# Fitting an antibody to a KsgA/Dim1 methyltransferase

A phenylalanine on a target loop, next to a proline, meets both chains of the starting antibody Fv. The target is a 16S ribosomal RNA methyltransferase of the KsgA/Dim1 family from Alphaproteobacteria, or possibly one domain of it.

Target: MANPKQLGALFPSSRALARAMAKCALEGLNSQEKILELGAGTGRFTQALIEAGIPEHRLICIEIDPNLGMYLKKKFPKAKIVLGNACALEEALKAEQLSMNIGVVVSGLPMLNFPDLVQKEILRGCFKVLKSKGQFLQFTYSPFTSIRSQCFPLEKTRKCWVFNNFPPATIWSYVLE

Starting design: VH: DVQLQESGPSLVKPSQTLSLTCSVTGDSITKYEWSWIRKFPGNRLEYMGYVGHNDYTNYNPSLKSRISITRDTSKNQYYLDLNSVTTEDTATYYCANAWGLYWGQGTLVTVSA VL: DIVLTQSPATLSVTPGNSVSLSCRASQSVSSLLHWYQQKSHESPRLLIKFASIRASGIPSRFSGSGSGTDFTLSINSVETEDFGMYFCQQLSISPSTFGGGTKLEIK

Modelled complex:
């Protein structure tokens, strides 16, 4: 599903985006809550979360690619690296036994590139595992286009934008009402 | 460097559809979202809308259902179709990325009987 | 729609002097405002993005400031190549809108 070349093509500007996402995640997080990262890839957002001050043991990272999953486990041994599909998030996390106490989901997935049914399944899983009033954070590369939320009563907030030599990004926060 | 070039007819008759092409070079159009902007006589600029990822669109409501912006990723091109034009649609049409960071040269389209 | 009001409509200046151009939004646009220069028969040239960030290749005599509803483009020591039209654009609220422009001309 995710194309590794697409992730690599974001390298020159992804540090700024990753830092902005981490800042937004920290603002929405209580001291005991965990962050769930979707599509952790090579761990760029993961690293930015740690650099922003989130203890590594409070990170849960979902990655579908077994090779990237092994890389992430070596790079972040204190984080919980789950090999799984974000479309089946509940199933991927059931073996963890805890409520996870997830305050924020950080998405590194190119959600707008997915079919609507895939977007719906990912959102459904996220809001089932998020605590009440928990935030789903997603970026887009457009001025006004955000995730379609027709199937969910979502409160959408533009948190910030990130600008550099590649297209600017907008960071959106979604909360289930 | 990303470069944009508009092409299409310079004269269109009222009630017809104005159709323009923007050819993009220097990068894949799949990385960005792409807009059309027009400048009327008298220096008024209007943001018409854009097309982006998964062919999502955002259109200026002032154009109602007259506007269609589409893309062809295999040709690295995107398009404007504006239906039912009148002389008030006479303008210079620009292609640009959706954030206004890269612009084409513009092409004047006159709507005249 | 967000209305952007640019003032003055025309600004006459002797080269070497400094000027400020105003763009006022009908409601807050945060910092999502661009400034463009457009000379006759040319496409708009991006000068300032996101209220205060100079675009690549823009001389340091151009600067932008403001947030919310009031924005300023400043040109220190105007050069003869700077004469032309200046527009602001907001990208905070759809549809994106442009100001009516300020013509900068030689005094």

All structures and binding outcomes here are computational estimates, and none has been measured.

Antibody residues are labelled heavy or light, and numbering is sequential along each chain. Every step alters the template, meaning the best design so far.

## Step 1

Q: What follows from heavy L101->G / light L32->W, in CDR-H3 and CDR-L1?

A: Computed binding goes down sharply. In the template, heavy L101 rests on target P168 and light L32 on target W161. The variant has no reliable pose. Glycine may remove useful packing, or tryptophan may crowd its surroundings. Neither is kept.

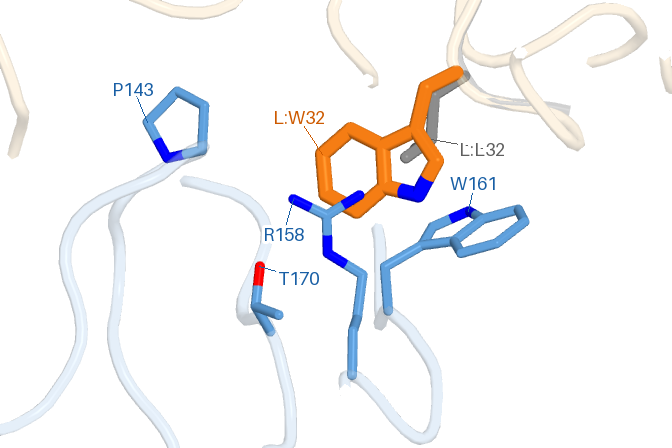
Light L32->W overlaid on the template pose near target P143, R158, W161 and T170, with the old side chain gray, the new one orange and target residues blue. Each close-up shows one of several predicted models, with close polar atoms joined by dashes; only those that persist from model to model count as bonds in the text.

## Step 2

Q: How does heavy A98->V, in CDR-H3, fare?

A: The predicted effect is positive. Alanine touches target P143, while valine also reaches F144, suggesting that its extra methyl groups fill spare nonpolar space. Heavy E33 gains a hydrogen bond to target T145, and heavy W99 gains packing against target Y141 and A169. Heavy Y50 loses its contact with target P143 and its hydrogen bonds to the target backbone. Valine enters the template.

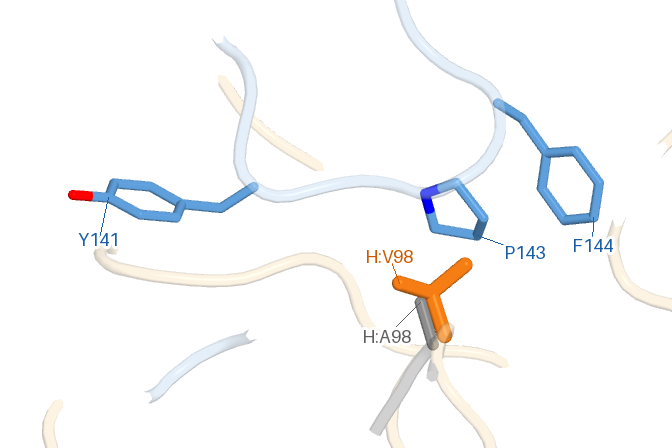
Heavy A98->V beside target Y141, P143 and F144.

## Step 3

Q: What does light S96->N do in CDR-L3?

A: It has a strongly negative predicted effect. Serine lies against target F144, and with asparagine the antibody cannot be placed confidently. The larger, polar amide probably fits poorly beside the ring, and serine stays.

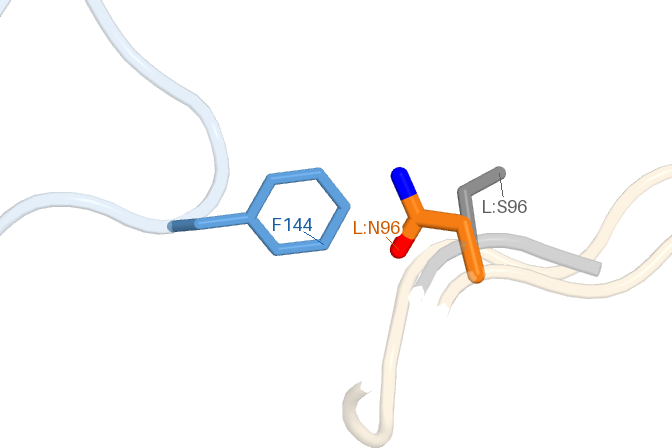
Light S96->N overlaid on the template pose beside target F144.

## Step 4

Q: What comes of heavy Y50->K / light I93->P, in CDR-H2 and CDR-L3?

A: Computed binding goes far down. Heavy Y50 sits against target F144 and hydrogen-bonds to T145, while light I93 only grazes F144. No dependable complex emerges for the variant. Lysine may put a charge where a ring is needed, and proline may distort its loop. Both are dropped.

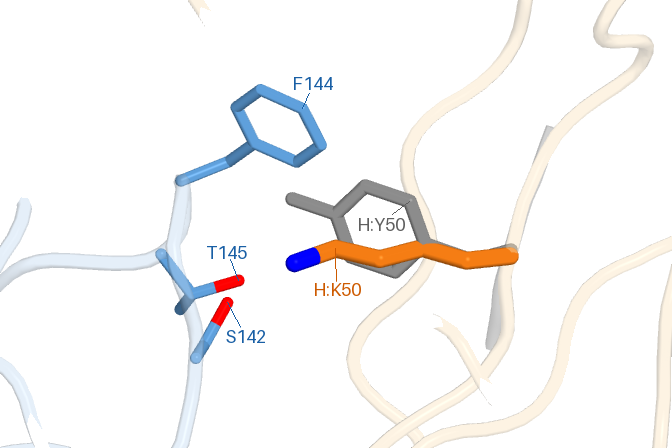
Heavy Y50->K overlaid on the template pose near target S142, F144 and T145.

## Step 5

Q: How does the design respond to heavy H53->M, in CDR-H2?

A: Computed binding goes up. Histidine touches target L112 and hydrogen-bonds to N113, whereas methionine gives up that bond and packs against both. A flexible, nonpolar chain seems to follow this helical surface better. Methionine is carried forward.

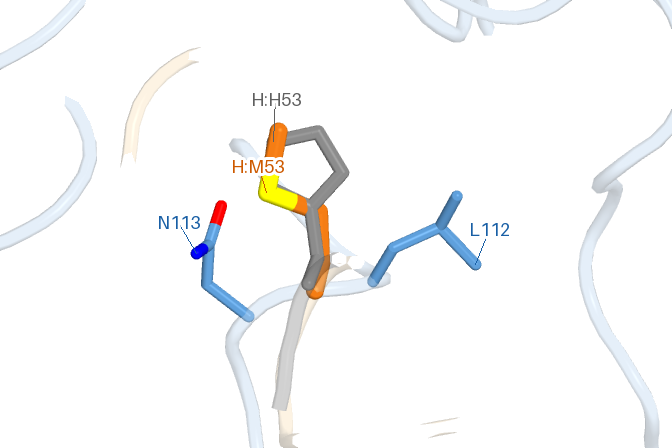
Heavy H53->M beside target L112 and N113.

## Step 6

Q: What happens with light S96->I, in CDR-L3?

A: The predicted effect is large and negative. Serine's contact with target F144 gives way to an uncertain pose. Since polar asparagine and nonpolar isoleucine both fare badly, size is the likelier problem. The template stands.

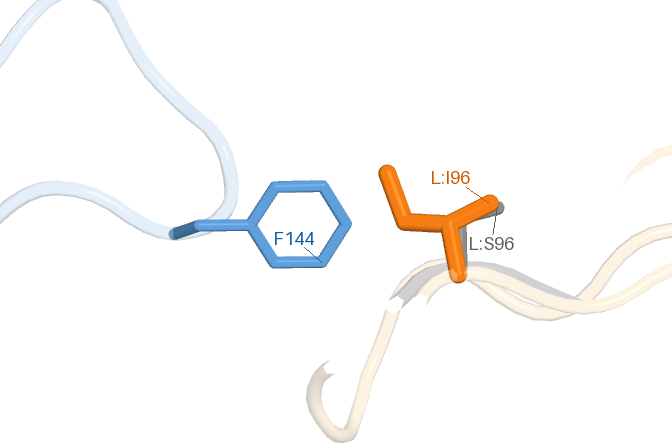
Light S96->I overlaid on the template pose beside target F144.

## Step 7

Q: What is the effect of light L91->I, in CDR-L3?

A: Computed binding is about level. Leucine packs against target P143, while isoleucine only brushes P143 and F144, and light F50 loses contact with target W161. The looser contacts do not explain the even result. Leucine is retained.

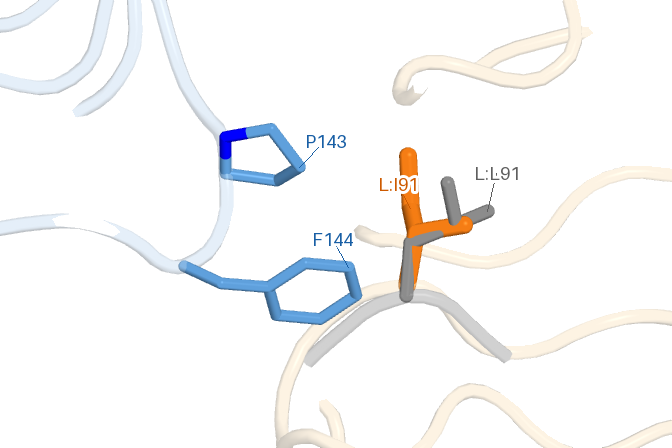
Light L91->I beside target P143 and F144.

## Step 8

Q: How does heavy Y32->Q / light S30->M, in CDR-H1 and CDR-L1, turn out?

A: The pair has a positive predicted effect. Heavy Y32 covers target F166 and P167, and glutamine keeps only the P167 contact. Light S30 scarcely reaches target W161, but methionine lies against both W161 and R158. That added packing may outweigh the lost ring, though neither substitution is tested alone. Both join the template.

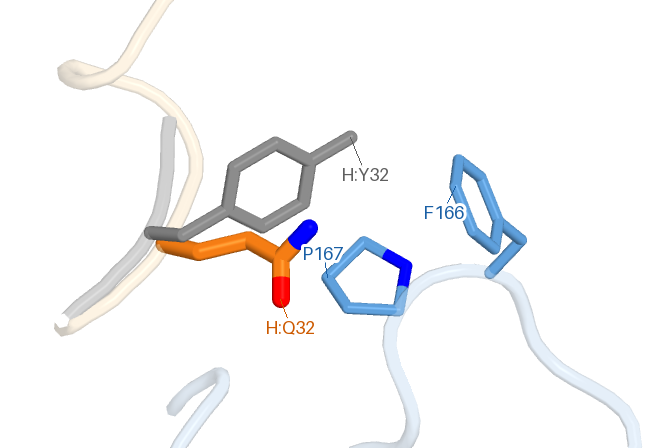
Heavy Y32->Q beside target F166 and P167.

## Step 9

Q: What follows from light S92->E / light S96->R, both in CDR-L3?

A: Computed binding goes down steeply. The backbone of light S92 hydrogen-bonds to target R158, and light S96 touches target F144. The variant yields no trustworthy pose. Glutamate could in principle pair with R158, but a long arginine at light 96 probably repeats the crowding suspected earlier. Both are discarded.

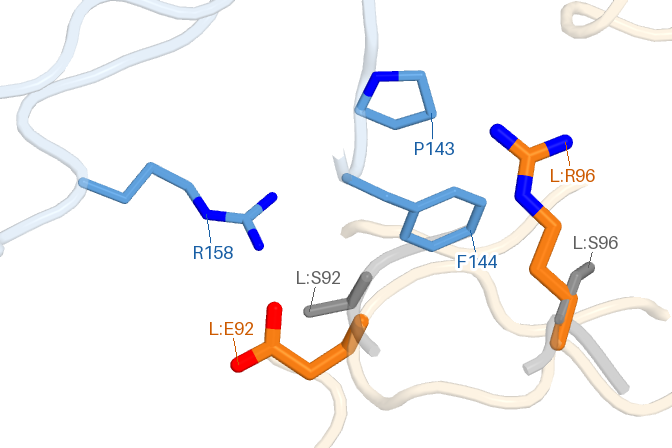
Light S92->E / light S96->R overlaid on the template pose near target P143, F144 and R158.

## Step 10

Q: What does light L32->W / light S94->F do, in CDR-L1 and CDR-L3?

A: The predicted effect is strongly negative. Tryptophan keeps leucine's contact with target W161 and adds P143, R158 and T170, while phenylalanine touches target F144 as serine does. However, heavy W99 loses its hydrogen bond to the backbone of target P168. The added bulk may shift the interface out of register. Light W32 also appears in step 1, which makes it a suspect without isolating it. The template is unchanged.

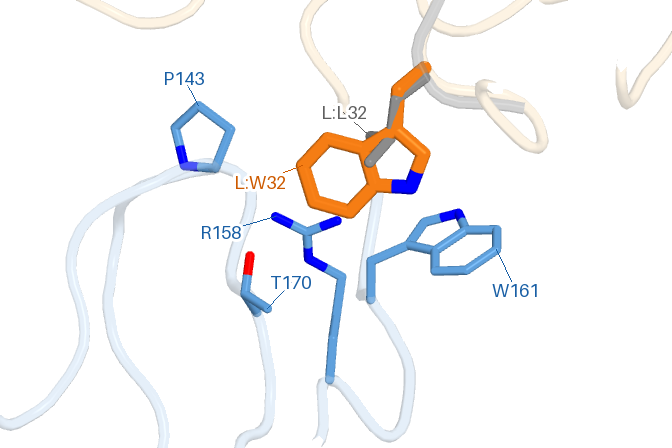
Light L32->W among target P143, R158, W161 and T170.

## Step 11

Q: How does light S31->T, in CDR-L1, fare?

A: The predicted effect is roughly neutral. Serine rests on target W161, and threonine skims W161 and F163. The extra methyl group apparently finds little to fill, and serine remains.

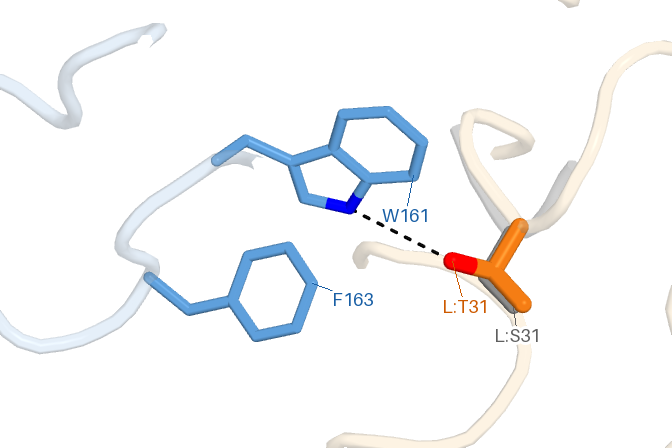
Light S31->T beside target W161 and F163.

## Step 12

Q: What comes of heavy E33->A / light L32->V, in CDR-H1 and CDR-L1?

A: Computed binding goes down by a wide margin. Heavy E33 hydrogen-bonds to target S142 and T145, and light L32 meets target W161. The variant's placement is uncertain. Alanine's side chain cannot accept bonds from those hydroxyls, and valine may fall short of the ring, so either could be responsible. Neither is adopted.

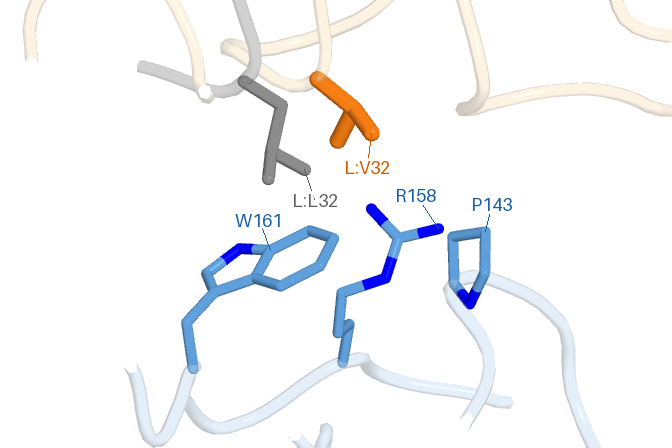
Light L32->V near target P143, R158 and W161.

## Step 13

Q: What happens with heavy W99->Q / light S31->F, in CDR-H3 and CDR-L1?

A: A large negative effect is predicted. Heavy W99 spreads across target Y141, S142, P143, P168 and A169, and hydrogen-bonds to the backbones of Y141 and P168. Light S31 touches target W161. The variant finds no convincing pose. Losing the broad indole ring is a plausible cause, although the new phenylalanine may also crowd W161. Both are set aside.

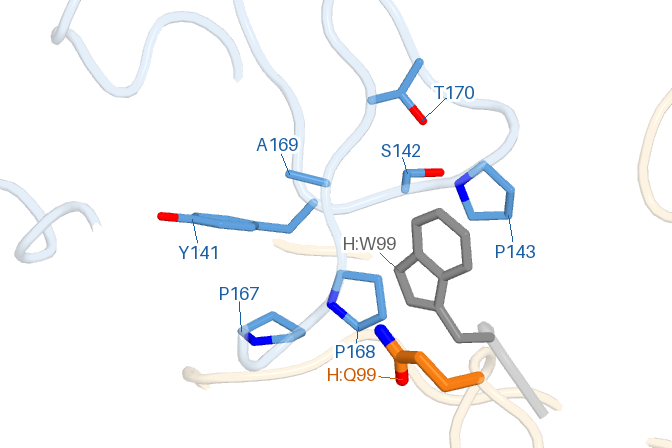
Heavy W99->Q overlaid on the template pose between target Y141 to P143 and P167 to T170.

## Step 14

Q: What is the effect of light S92->W / light S94->V, both in CDR-L3?

A: Computed binding goes up with this pair. Tryptophan preserves the backbone hydrogen bond from light 92 to target R158 and adds packing against R158 and W161. Valine keeps serine's contact with target F144, and light L32 now also reaches target F163. An indole suits arginine and aromatic neighbours, and valine suits a phenyl ring, so either may contribute. Both are kept.

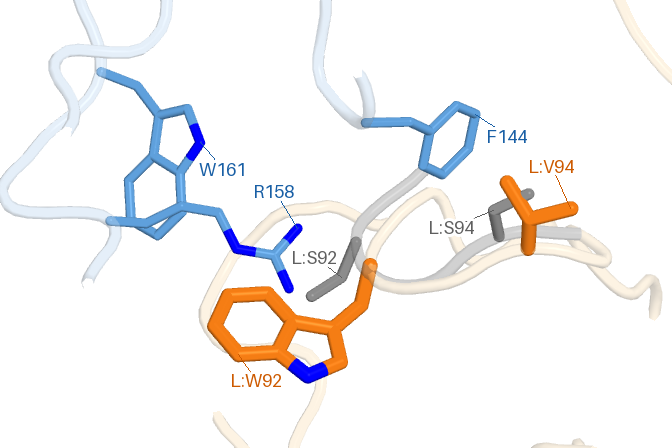
Light S92->W / light S94->V beside target F144, R158 and W161.

## Step 15

Q: How does heavy N54->W, in CDR-H2, turn out?

A: The predicted effect is negative. Asparagine hydrogen-bonds to the backbone of target F114, while tryptophan leans on target L112 and N113. The new packing apparently does not repay the lost bond, and asparagine stays.

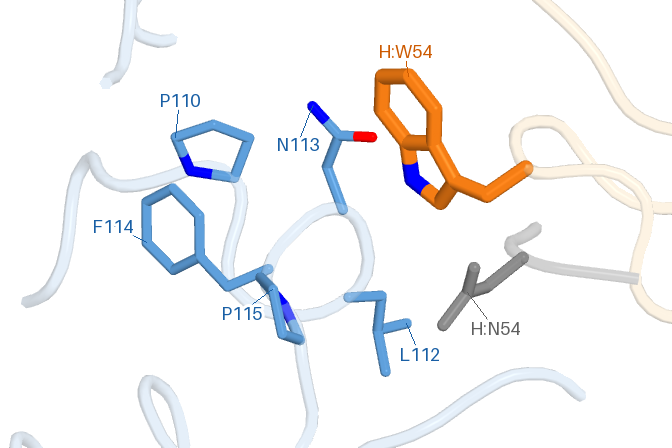
Heavy N54->W near target L112, N113 and F114.

## What the target wants

The best design comes from step 14 and has far better computed binding than the start, with a confidently modelled interface. It carries heavy Y32->Q / H53->M / A98->V and light S30->M / S92->W / S94->V.

Best design: VH: DVQLQESGPSLVKPSQTLSLTCSVTGDSITKQEWSWIRKFPGNRLEYMGYVGMNDYTNYNPSLKSRISITRDTSKNQYYLDLNSVTTEDTATYYCANVWGLYWGQGTLVTVSA VL: DIVLTQSPATLSVTPGNSVSLSCRASQSVMSLLHWYQQKSHESPRLLIKFASIRASGIPSRFSGSGSGTDFTLSINSVETEDFGMYFCQQLWIVPSTFGGGTKLEIK

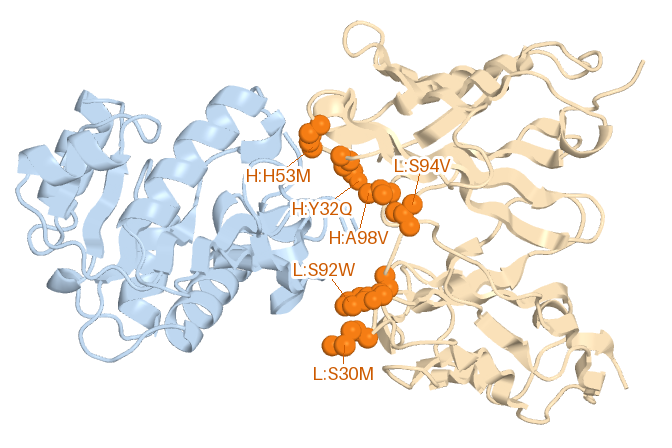
The whole complex, with the target pale blue, the antibody pale orange and side chains that differ from the start as orange spheres.

The predictions favor close nonpolar packing around target P143 and F144, supplied by valine at heavy 98, an aromatic ring at heavy 50, and leucine or isoleucine at light 91. Heavy W99 bridges this loop and target P168, where heavy L101 also rests. Methionine at heavy 53 suits target L112. Around target R158 and W161, the favored design has long or aromatic side chains at light 30 and 92, although each arrives with a partner substitution.

The predictions also favor keeping polar partners: heavy E33 for target S142 and T145, and heavy N54 for the backbone of target F114. They argue against enlarging light S96 beside target F144 and against trading the heavy N54 hydrogen bond for bulk. Replacing light L32 or heavy E33, Y50, W99 or L101 also looks risky, though that evidence comes only from paired substitutions.